Nanobody replacements against an SNase-like nuclease

The target is a nuclease (SNase-like) protein from Alphaproteobacteria.

Target sequence, possibly a single domain: MPAPVASLFAGGEGAAERDALSARFALCHSGGGRNCVVDGDTFWFADDKYRIADIDTPETHPARCAEEAALGDAATERLRTWLNAGAFSLESAGRDTDRYGRNLRIVTRGGTSVGSVLVDEGLARPWEGRRRPWC

Starting nanobody, numbered sequentially rather than by an antibody scheme: QVQLAESGGGLVQPGGSLRLSCSASGGRFIVLAMGWYRQAPGKQRELVASISLGRSTYTNYADSVKGRFTISRDNVEKRVYLEMNNLKPEDTAVYYCNAFVALKHYWGQGTQVTVSS

Predicted structure:
């Protein structure tokens, strides 16, 4: 049955179900499939790669020092558990993709970004327009 | 704010051994890594060894101590150890415990290690 004109409801896009995205996220380097976390600011969801636009976290492979390794591991696991804890939203970060082709998004639940959660827990830096060394 | 308590320094003859200990307490954030730096008179502070406190263990050693020094951790006690073997006069320095917490490095007061006959 085709969608009638009545299916165009007032406030549709503004009233669209927030926090409607979910998946079971694994770690990518442990056979993660279509939905997996690469590191504390990068993940795959439904075959697309996402960069969390409001933060920076260390690369996990390879780490150059113990500090980078520990921070990267902690941020990676925290992102995985946060994503698995419930449905979330992917919000625009202004620019749609970065120079590596990753989708740039602010990732939220209940209006709170996961980026802010990681920063508040001491596991990420706010994004400053460039990466800075961790060592 | 995290507090670091160091112990184990002292005077030892060349070829001897010492064990340094450092514990971290206080603060509201997880200690992500700990380590030891040293500073000899007239020299810059340098890394001796560091260890991650997360699920996976990463260690780094200065080339000058590889094979002689071993860093280890006790995550339950929030403590790290530096086992120093085959000590040489050039290991003489003030040794500082370091902790990496919430993107900042915190330092102990330092403990003197002197290797002399």
């Amino acid at each position: 049955m085709p969608a009638p004109v009545a299916s165009l409801f007032a406030g549709g896009e503004g009233a669209a179900e927030r926090d409607a995205l979910s998946a079971r996220f694994a770690l990518c380097h442990s056979g993660g499939g279509r939905n997996c976390v690469v590191d504390g600011d990068t993940f795959w969801f439904a075959d697309d790669k996402y960069r969390i636009a409001d933060i920076d976290t260390p690369e996990t492979h390879p780490a150059r020092c113990a500090e980078e390794a520990a921070l990267g591991d902690a941020a990676t696991e925290r992102l995985r558990t946060w994503l698995n804890a419930g449905a979330f939203s992917l919000e625009s970060a202004g620019r749609d993709t970065d120079r590596y082709g990753r989708n740039l998004r602010i990732v939220t639940r209940g209006g709170t970004s996961v980026g802010s959660v990681l920063v508040d827990e001491g596991l990420a830096r706010p994004w400053e327009g460039r990466r800075r060394p961790w060592c | 704010q995290v507090q670091l308590a160091e112990s184990g320094g002292g005077l030892v003859q060349p070829g001897g051994s010492l064990r340094l200990s450092c514990s971290a307490s206080g603060g509201r954030f997880i200690v992500l890594a700990m380590g030891w730096y040293r500073q000899a008179p007239g020299k810059q502070r340098e890394l001796v060894a560091s260890i991650s406190l997360g699920r996976s263990t990463y260690t780094n050693y200065a080339d000058s101590v590889k094979g002689r020094f071993t860093i280890s951790r006790d995550n339950v006690e929030k403590r790290v150890y530096l086992e120093m073997n085959n000590l040489k006069p050039e290991d003489t320095a003030v040794y500082y415990c370091n902790a990496f917490v919430a993107l900042k490095h915190y330092w102990g007061q330092g403990t003197q290690v002197t290797v002399s006959s």

Every structure and effect described here rests on a computed prediction of the interface, not on a measurement.

The first candidate carries p.Leu32Gly/p.Ser50Asp and is predicted to bind far worse than the starting design, which remains the reference, meaning the best design so far. Leu32 in CDR1 rests against target Ala70 and Leu71, while Ser50 in CDR2 just grazes target Ala66 and Glu67. With both replaced, no reliable binding pose emerges. Glycine removes a hydrophobic side chain and aspartate puts a negative charge near a glutamate, so either could be responsible.

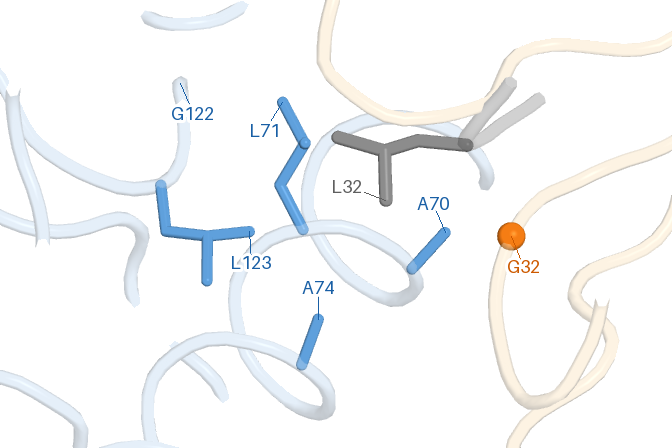
Close-up of p.Leu32Gly, with the old side chain in gray, the new residue in orange and target residues, including Ala70, Leu71 and Leu123, in blue. In every panel, a dashed line is a polar contact in that particular model; the text goes by what most predictions agree on, which may be fewer bonds.

The replacement p.Leu103Gly, in CDR3, is expected to hurt badly. In the reference, Leu103 nestles against target Leu71, Arg125 and Trp134, and without its side chain the nanobody cannot be placed with confidence. The likely cause is lost nonpolar packing, although glycine may also loosen the loop.

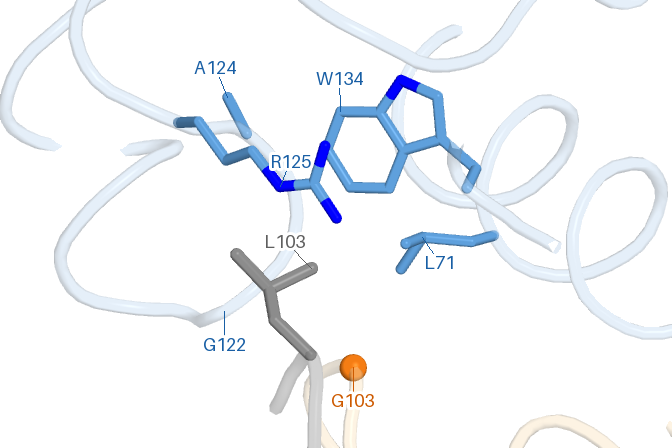
Close-up of p.Leu103Gly with target Leu71, Arg125 and Trp134.

With p.Leu103Lys, predicted affinity is much lower, and again there is no dependable pose. Lysine has a long carbon chain, but it would bring a positive charge toward target Arg125 and the nonpolar surfaces of target Leu71 and Trp134. Together with the glycine result, this suggests that the site needs hydrophobic bulk and that length alone is not enough.

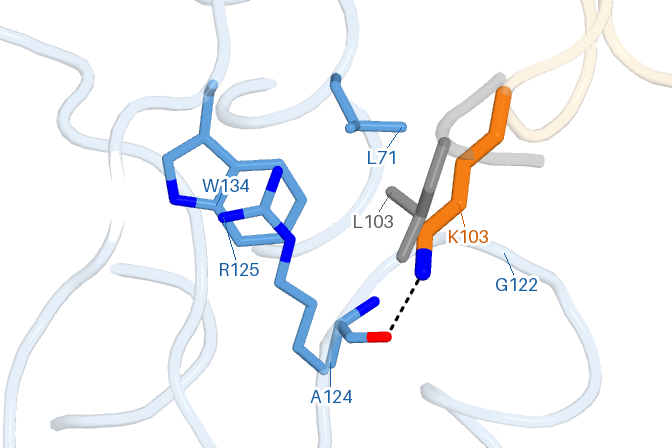
Close-up of p.Leu103Lys with target Leu71, Arg125 and Trp134.

In CDR1, p.Phe29Ile has a strongly negative predicted effect. Phe29 lies against target Glu121, whereas isoleucine finds no lasting contact. Binder Leu103 also loses its contact with target Arg125. The shorter, beta-branched side chain may fail to reach the target loop and so alter how CDR3 is seated.

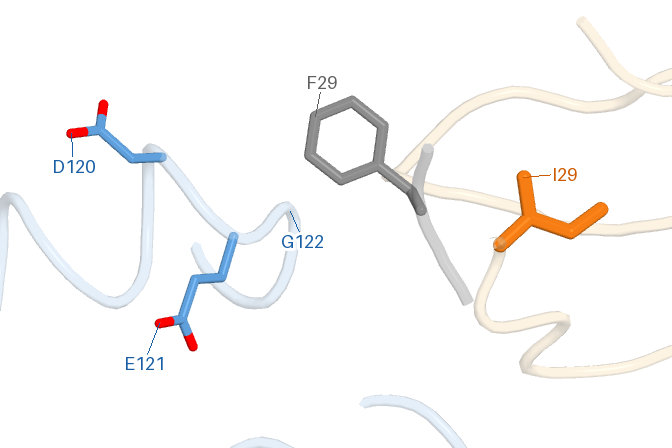
Close-up of p.Phe29Ile with target Asp120, Glu121 and Gly122.

The p.Phe29Pro candidate is predicted to bind worse than the reference. Proline gives up the contact with target Glu121, and binder Leu103 again separates from target Arg125, which fits the idea that position 29 needs reach. The contacts do not explain why proline costs less than isoleucine.

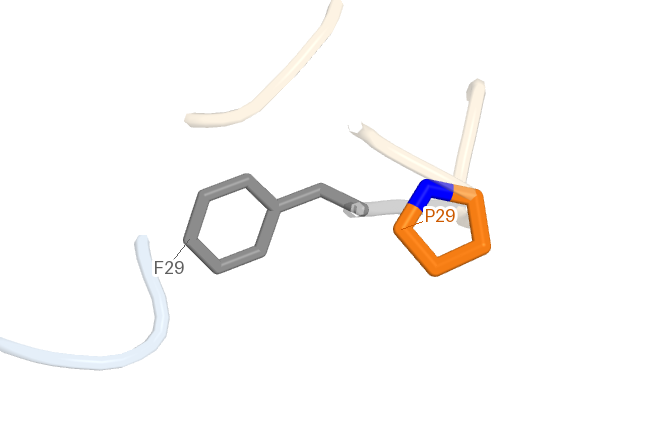
Close-up of p.Phe29Pro with the old binder laid onto the new pose and no target residue near enough to draw.

Combining p.Ser50Asp/p.Ala102Gln/p.Leu103Glu is expected to hurt a great deal. In the reference, Ser50 only skims target Ala66 and Glu67, Ala102 brushes target Gly122, and Leu103 sits firmly in its patch. The candidate has no trustworthy pose. One might hope for glutamate to pair with target Arg125, but burying it beside target Leu71 and Trp134 is probably costly. That fits the other Leu103 variants, though the three replacements cannot be separated here.

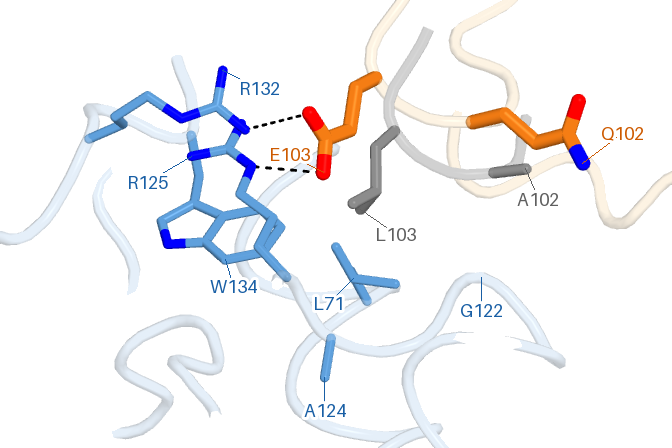
Close-up of p.Ala102Gln/p.Leu103Glu with target Leu71, Gly122, Arg125 and Trp134.

For p.Phe29Leu/p.Ser52Gly, predicted affinity is lower. Leucine keeps the contact with target Glu121, but in CDR2, Gly52 hardly reaches target Ala66 and Ala70, which serine lay against. Binder Phe100 also loses target Leu71, and binder Leu103 loses target Arg125. Keeping a contact at position 29 is not sufficient in this pair, and either replacement may have disturbed the fit.

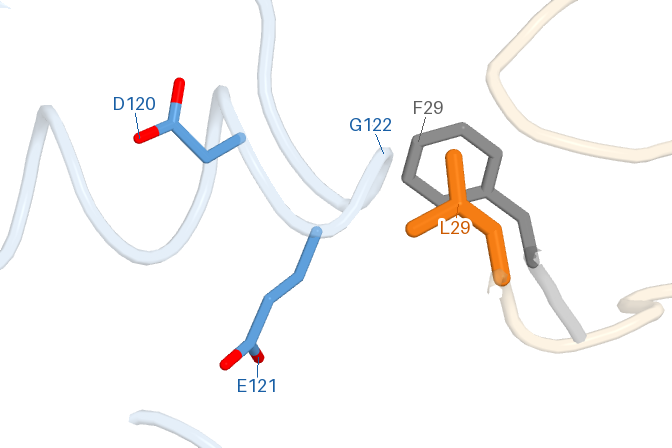
Close-up of p.Phe29Leu with target Asp120, Glu121 and Gly122.

The candidate with p.Phe29His/p.Thr57Val/p.Tyr58Ala is predicted to bind better and becomes the reference, with all three replacements carried forward. His29 still lies against target Glu121 and adds a hydrogen bond to the backbone of target Asp120. In CDR2, position 57 has no persistent target contact before or after, and Ala58 only brushes target Ala66 and Ala69, where tyrosine made firm contact. Binder Phe100 loses target Leu71.

Histidine offers a flat ring, as phenylalanine does, plus nitrogens that can bond to an exposed loop backbone. That makes it a plausible source of the gain, but this candidate does not isolate it.

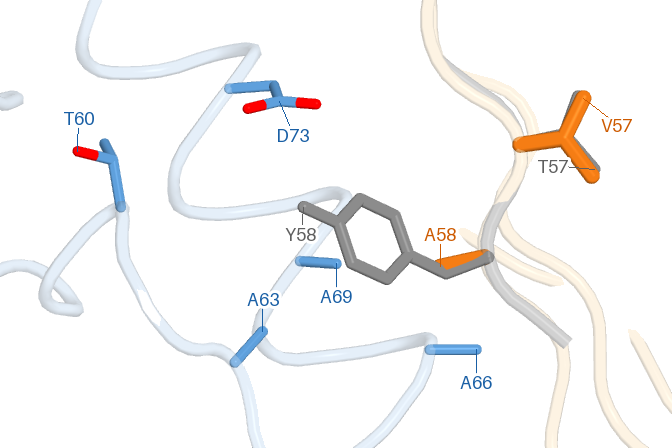
Close-up of p.Thr57Val/p.Tyr58Ala with target Ala66, Ala69 and Asp73.

On this reference, the predicted effect of p.Ser52Asn/p.Phe100Tyr is strongly negative. Asn52 keeps serine's contact with target Ala70 but drops Ala66, while Tyr100 in CDR3 leans on target Glu67 as phenylalanine did. Binder Arg55 gains a salt bridge to target Glu77, and binder His105 a hydrogen bond to target Glu67. However, binder Leu32, Ala33 and Leu103 lose their respective contacts with target Ala70, Glu67 and Arg125. The larger side chains may shift the nanobody, trading close packing for polar contacts that do not repay it.

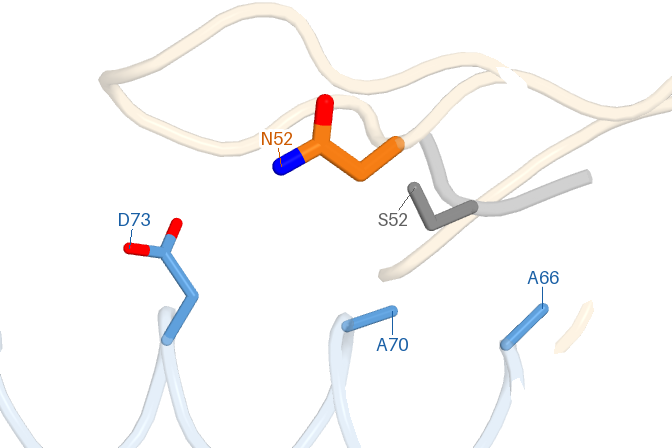
Close-up of p.Ser52Asn with target Ala66, Ala70 and Asp73.

The pair p.Ile30Asp/p.His105Arg is expected to hurt. In CDR3, Arg105 keeps histidine's contact with target Glu67 and adds a salt bridge to it. In CDR1, Ile30 lightly touches target Ala74 and Leu123, but aspartate makes no stable contact. The hydrogen bond from binder His29 to target Asp120 disappears, as does the contact of binder Leu32 with target Ala70. A charge beside those nonpolar residues may unsettle CDR1 by more than the salt bridge can offset.

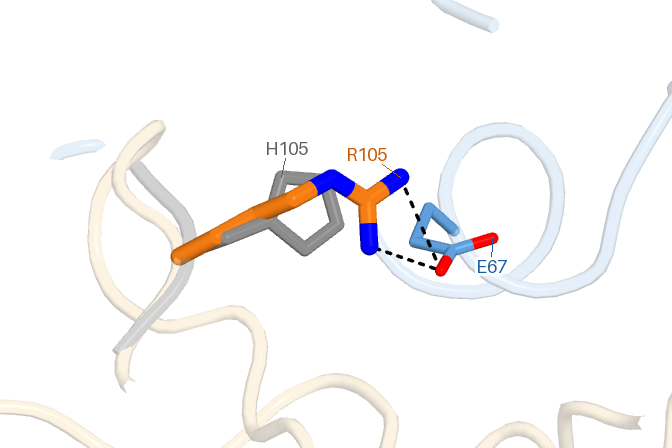
Close-up of p.His105Arg with target Glu67.

With p.Ser50Ile, predicted affinity is higher, and the replacement joins the reference. Serine scarcely reached target Ala66 and Glu67, whereas isoleucine presses against Glu67. Binder Ala58 now settles on target Ala66, and framework Asn60 forms a hydrogen bond to that alanine's backbone, although binder Ala33 loses target Glu67. As the only replacement, Ile50 earns the credit. It probably fills a gap beside the glutamate's methylene groups, a reminder that charged residues also offer nonpolar surface.

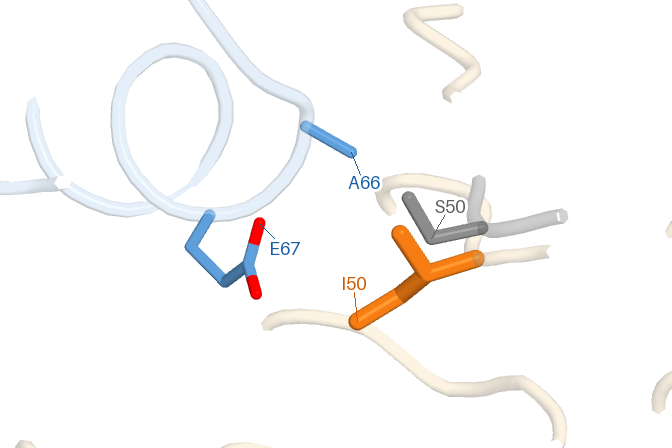
Close-up of p.Ser50Ile with target Ala66 and Glu67.

The replacement p.Val57Ile leaves predicted affinity about the same, and the reference keeps valine. Neither side chain has a persistent contact with the target, so the extra carbon presumably has nothing to engage.

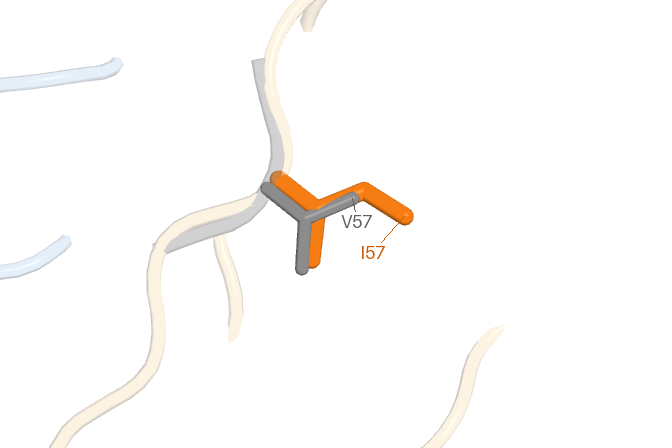
Close-up of p.Val57Ile, with no target residue near enough to draw.

The p.His29Phe/p.Ser56Thr candidate is predicted to bind far worse. Phenylalanine retains the contact with target Glu121 but cannot make histidine's hydrogen bond to target Asp120. In CDR2, Thr56 keeps serine's hydrogen bond to target Asp73 and adds another through its backbone. Binder Ile50 gains a contact with target Ala66 while binder Ala58 loses its own, and binder Leu103 parts from target Trp134. The result supports a role for His29, though the branched threonine could share the blame.

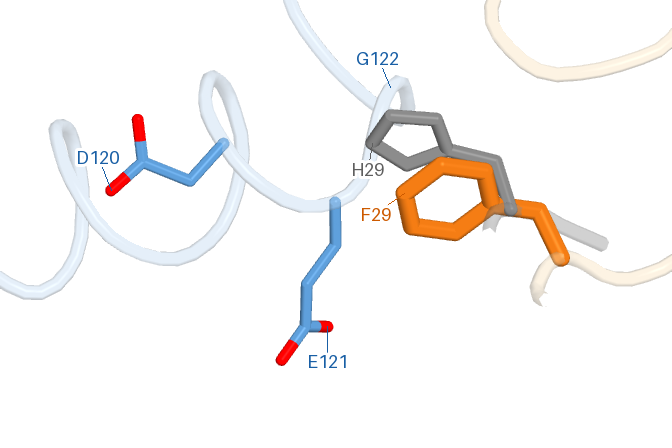
Close-up of p.His29Phe with target Asp120, Glu121 and Gly122.

For p.Ala102Asn/p.His105Tyr, both in CDR3, the predicted effect is negative. Asn102 grazes target Val119 as well as Gly122, which alanine already brushed. Tyr105 stays against target Glu67 and adds a hydrogen bond to it, and binder Ile50 gains a contact with target Ala66. These contacts look favorable and do not explain the decline.

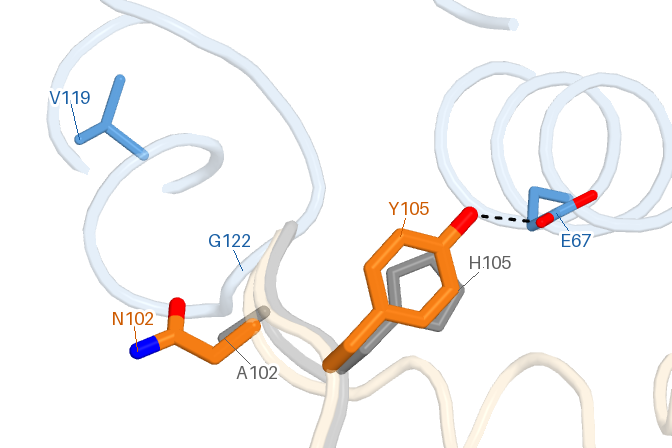
Close-up of p.Ala102Asn/p.His105Tyr with target Glu67, Val119 and Gly122.

The pair p.Ser56Asn/p.Ala58Tyr is expected to help, and both replacements enter the reference. Asn56 preserves the hydrogen bond to target Asp73. Where Ala58 rested only on target Ala66, tyrosine spans Ala66, Ala69 and Asp73 and also forms a hydrogen bond to the aspartate. Binder Ser52 loses target Ala70.

Small alanines leave room for a ring to lie along a helix, with its hydroxyl reaching a carboxylate farther on, so Tyr58 is a plausible contributor alongside Asn56. It is also the starting residue, which suggests that its earlier removal simply travelled with a useful replacement.

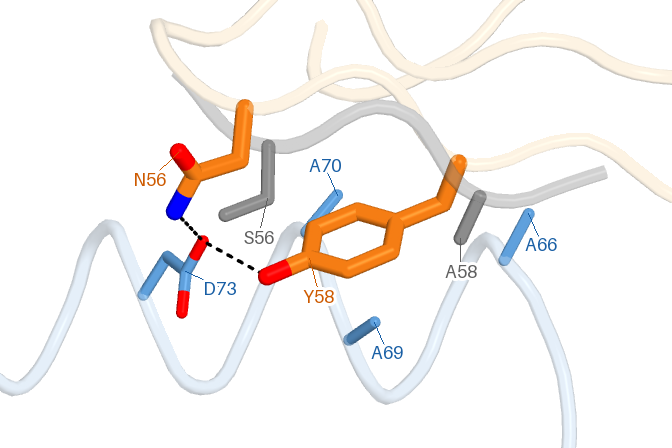
Close-up of p.Ser56Asn/p.Ala58Tyr with target Ala66, Ala69, Ala70 and Asp73.

With p.Leu32Tyr/p.Asn56His/p.Leu103Ser, predicted affinity is far lower. In the reference, Leu32 fits against target Ala70, Leu71 and Leu123, Asn56 bonds to target Asp73, and Leu103 covers target Leu71, Arg125 and Trp134. The candidate yields no reliable pose. Earlier results suggest that losing Leu103 could be enough, though tyrosine may also crowd its site and histidine may miss the hydrogen bond.

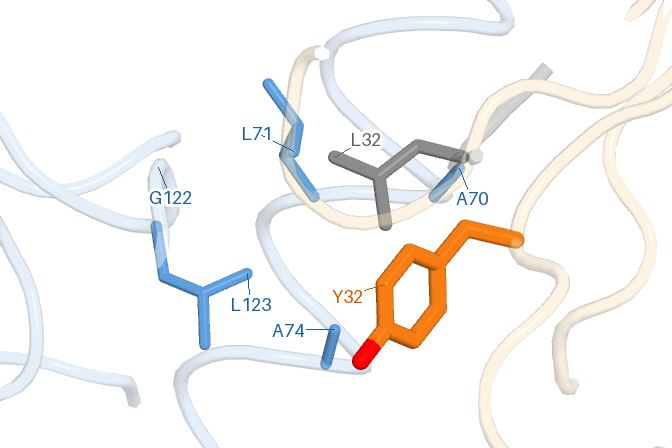
Close-up of p.Leu32Tyr with target Ala70, Leu71 and Leu123.

The combination p.Leu32Thr/p.Ile50Gln is expected to hurt severely, and the reference stands. Leu32 on target Ala70, Leu71 and Leu123, and Ile50 on target Glu67, both give way to polar residues, and the nanobody's placement becomes uncertain. Lost hydrophobic packing is the likely reason, but each position's share is unknown.

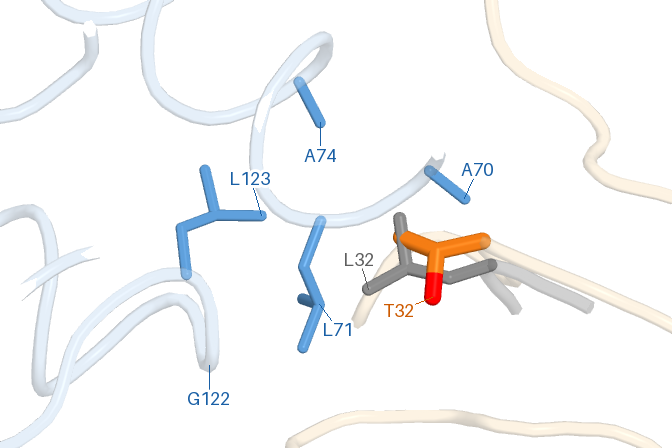
Close-up of p.Leu32Thr with target Ala70, Leu71 and Leu123.

The best design overall carries p.Phe29His/p.Ser50Ile/p.Ser56Asn/p.Thr57Val relative to the start. It is predicted to bind far better than the starting nanobody, and its interface is modelled with confidence.

Final sequence: QVQLAESGGGLVQPGGSLRLSCSASGGRHIVLAMGWYRQAPGKQRELVAIISLGRNVYTNYADSVKGRFTISRDNVEKRVYLEMNNLKPEDTAVYYCNAFVALKHYWGQGTQVTVSS

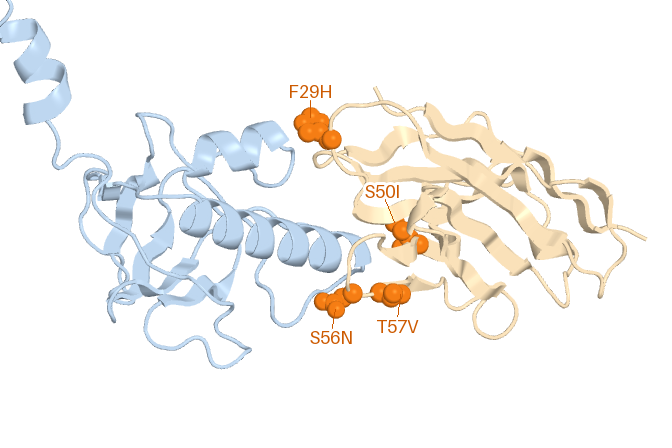
The whole final complex, with the target in pale blue, the binder in pale orange and the side chains that differ from the start as orange spheres.

The predictions favor a binder with hydrophobic side chains around target Leu71. Binder Leu103, which also meets target Arg125 and Trp134, has the clearest support, since glycine or lysine alone leaves no reliable pose. Binder Leu32 appears to play a similar part against target Ala70, Leu71 and Leu123, although it is only ever replaced alongside other residues. At binder position 50, isoleucine is favored over serine, and it joins binder Phe100 and His105 in packing around target Glu67.

Around that packing, the predictions favor a few well-placed polar groups. Binder position 29 seems to suit a ring that can form a hydrogen bond, with histidine reaching both target Glu121 and the Asp120 backbone, while neighboring binder Arg28 forms a salt bridge with that aspartate. Binder Asn56 and Tyr58 both bond to target Asp73, the tyrosine ring covers target Ala66 and Ala69, and binder Asn60 holds the backbone of target Ala66. Binder position 57 accepts valine or isoleucine about equally.

The predictions argue against shrinking or charging binder Leu103 and against isoleucine or proline at position 29. Less directly, they also argue against replacing binder Leu32 or Ser52, placing aspartate at 30, or placing aspartate or glutamine at 50. An added hydrogen bond or salt bridge is no guarantee on this target, as several candidates gain one and are still predicted to bind worse, usually while losing packing elsewhere.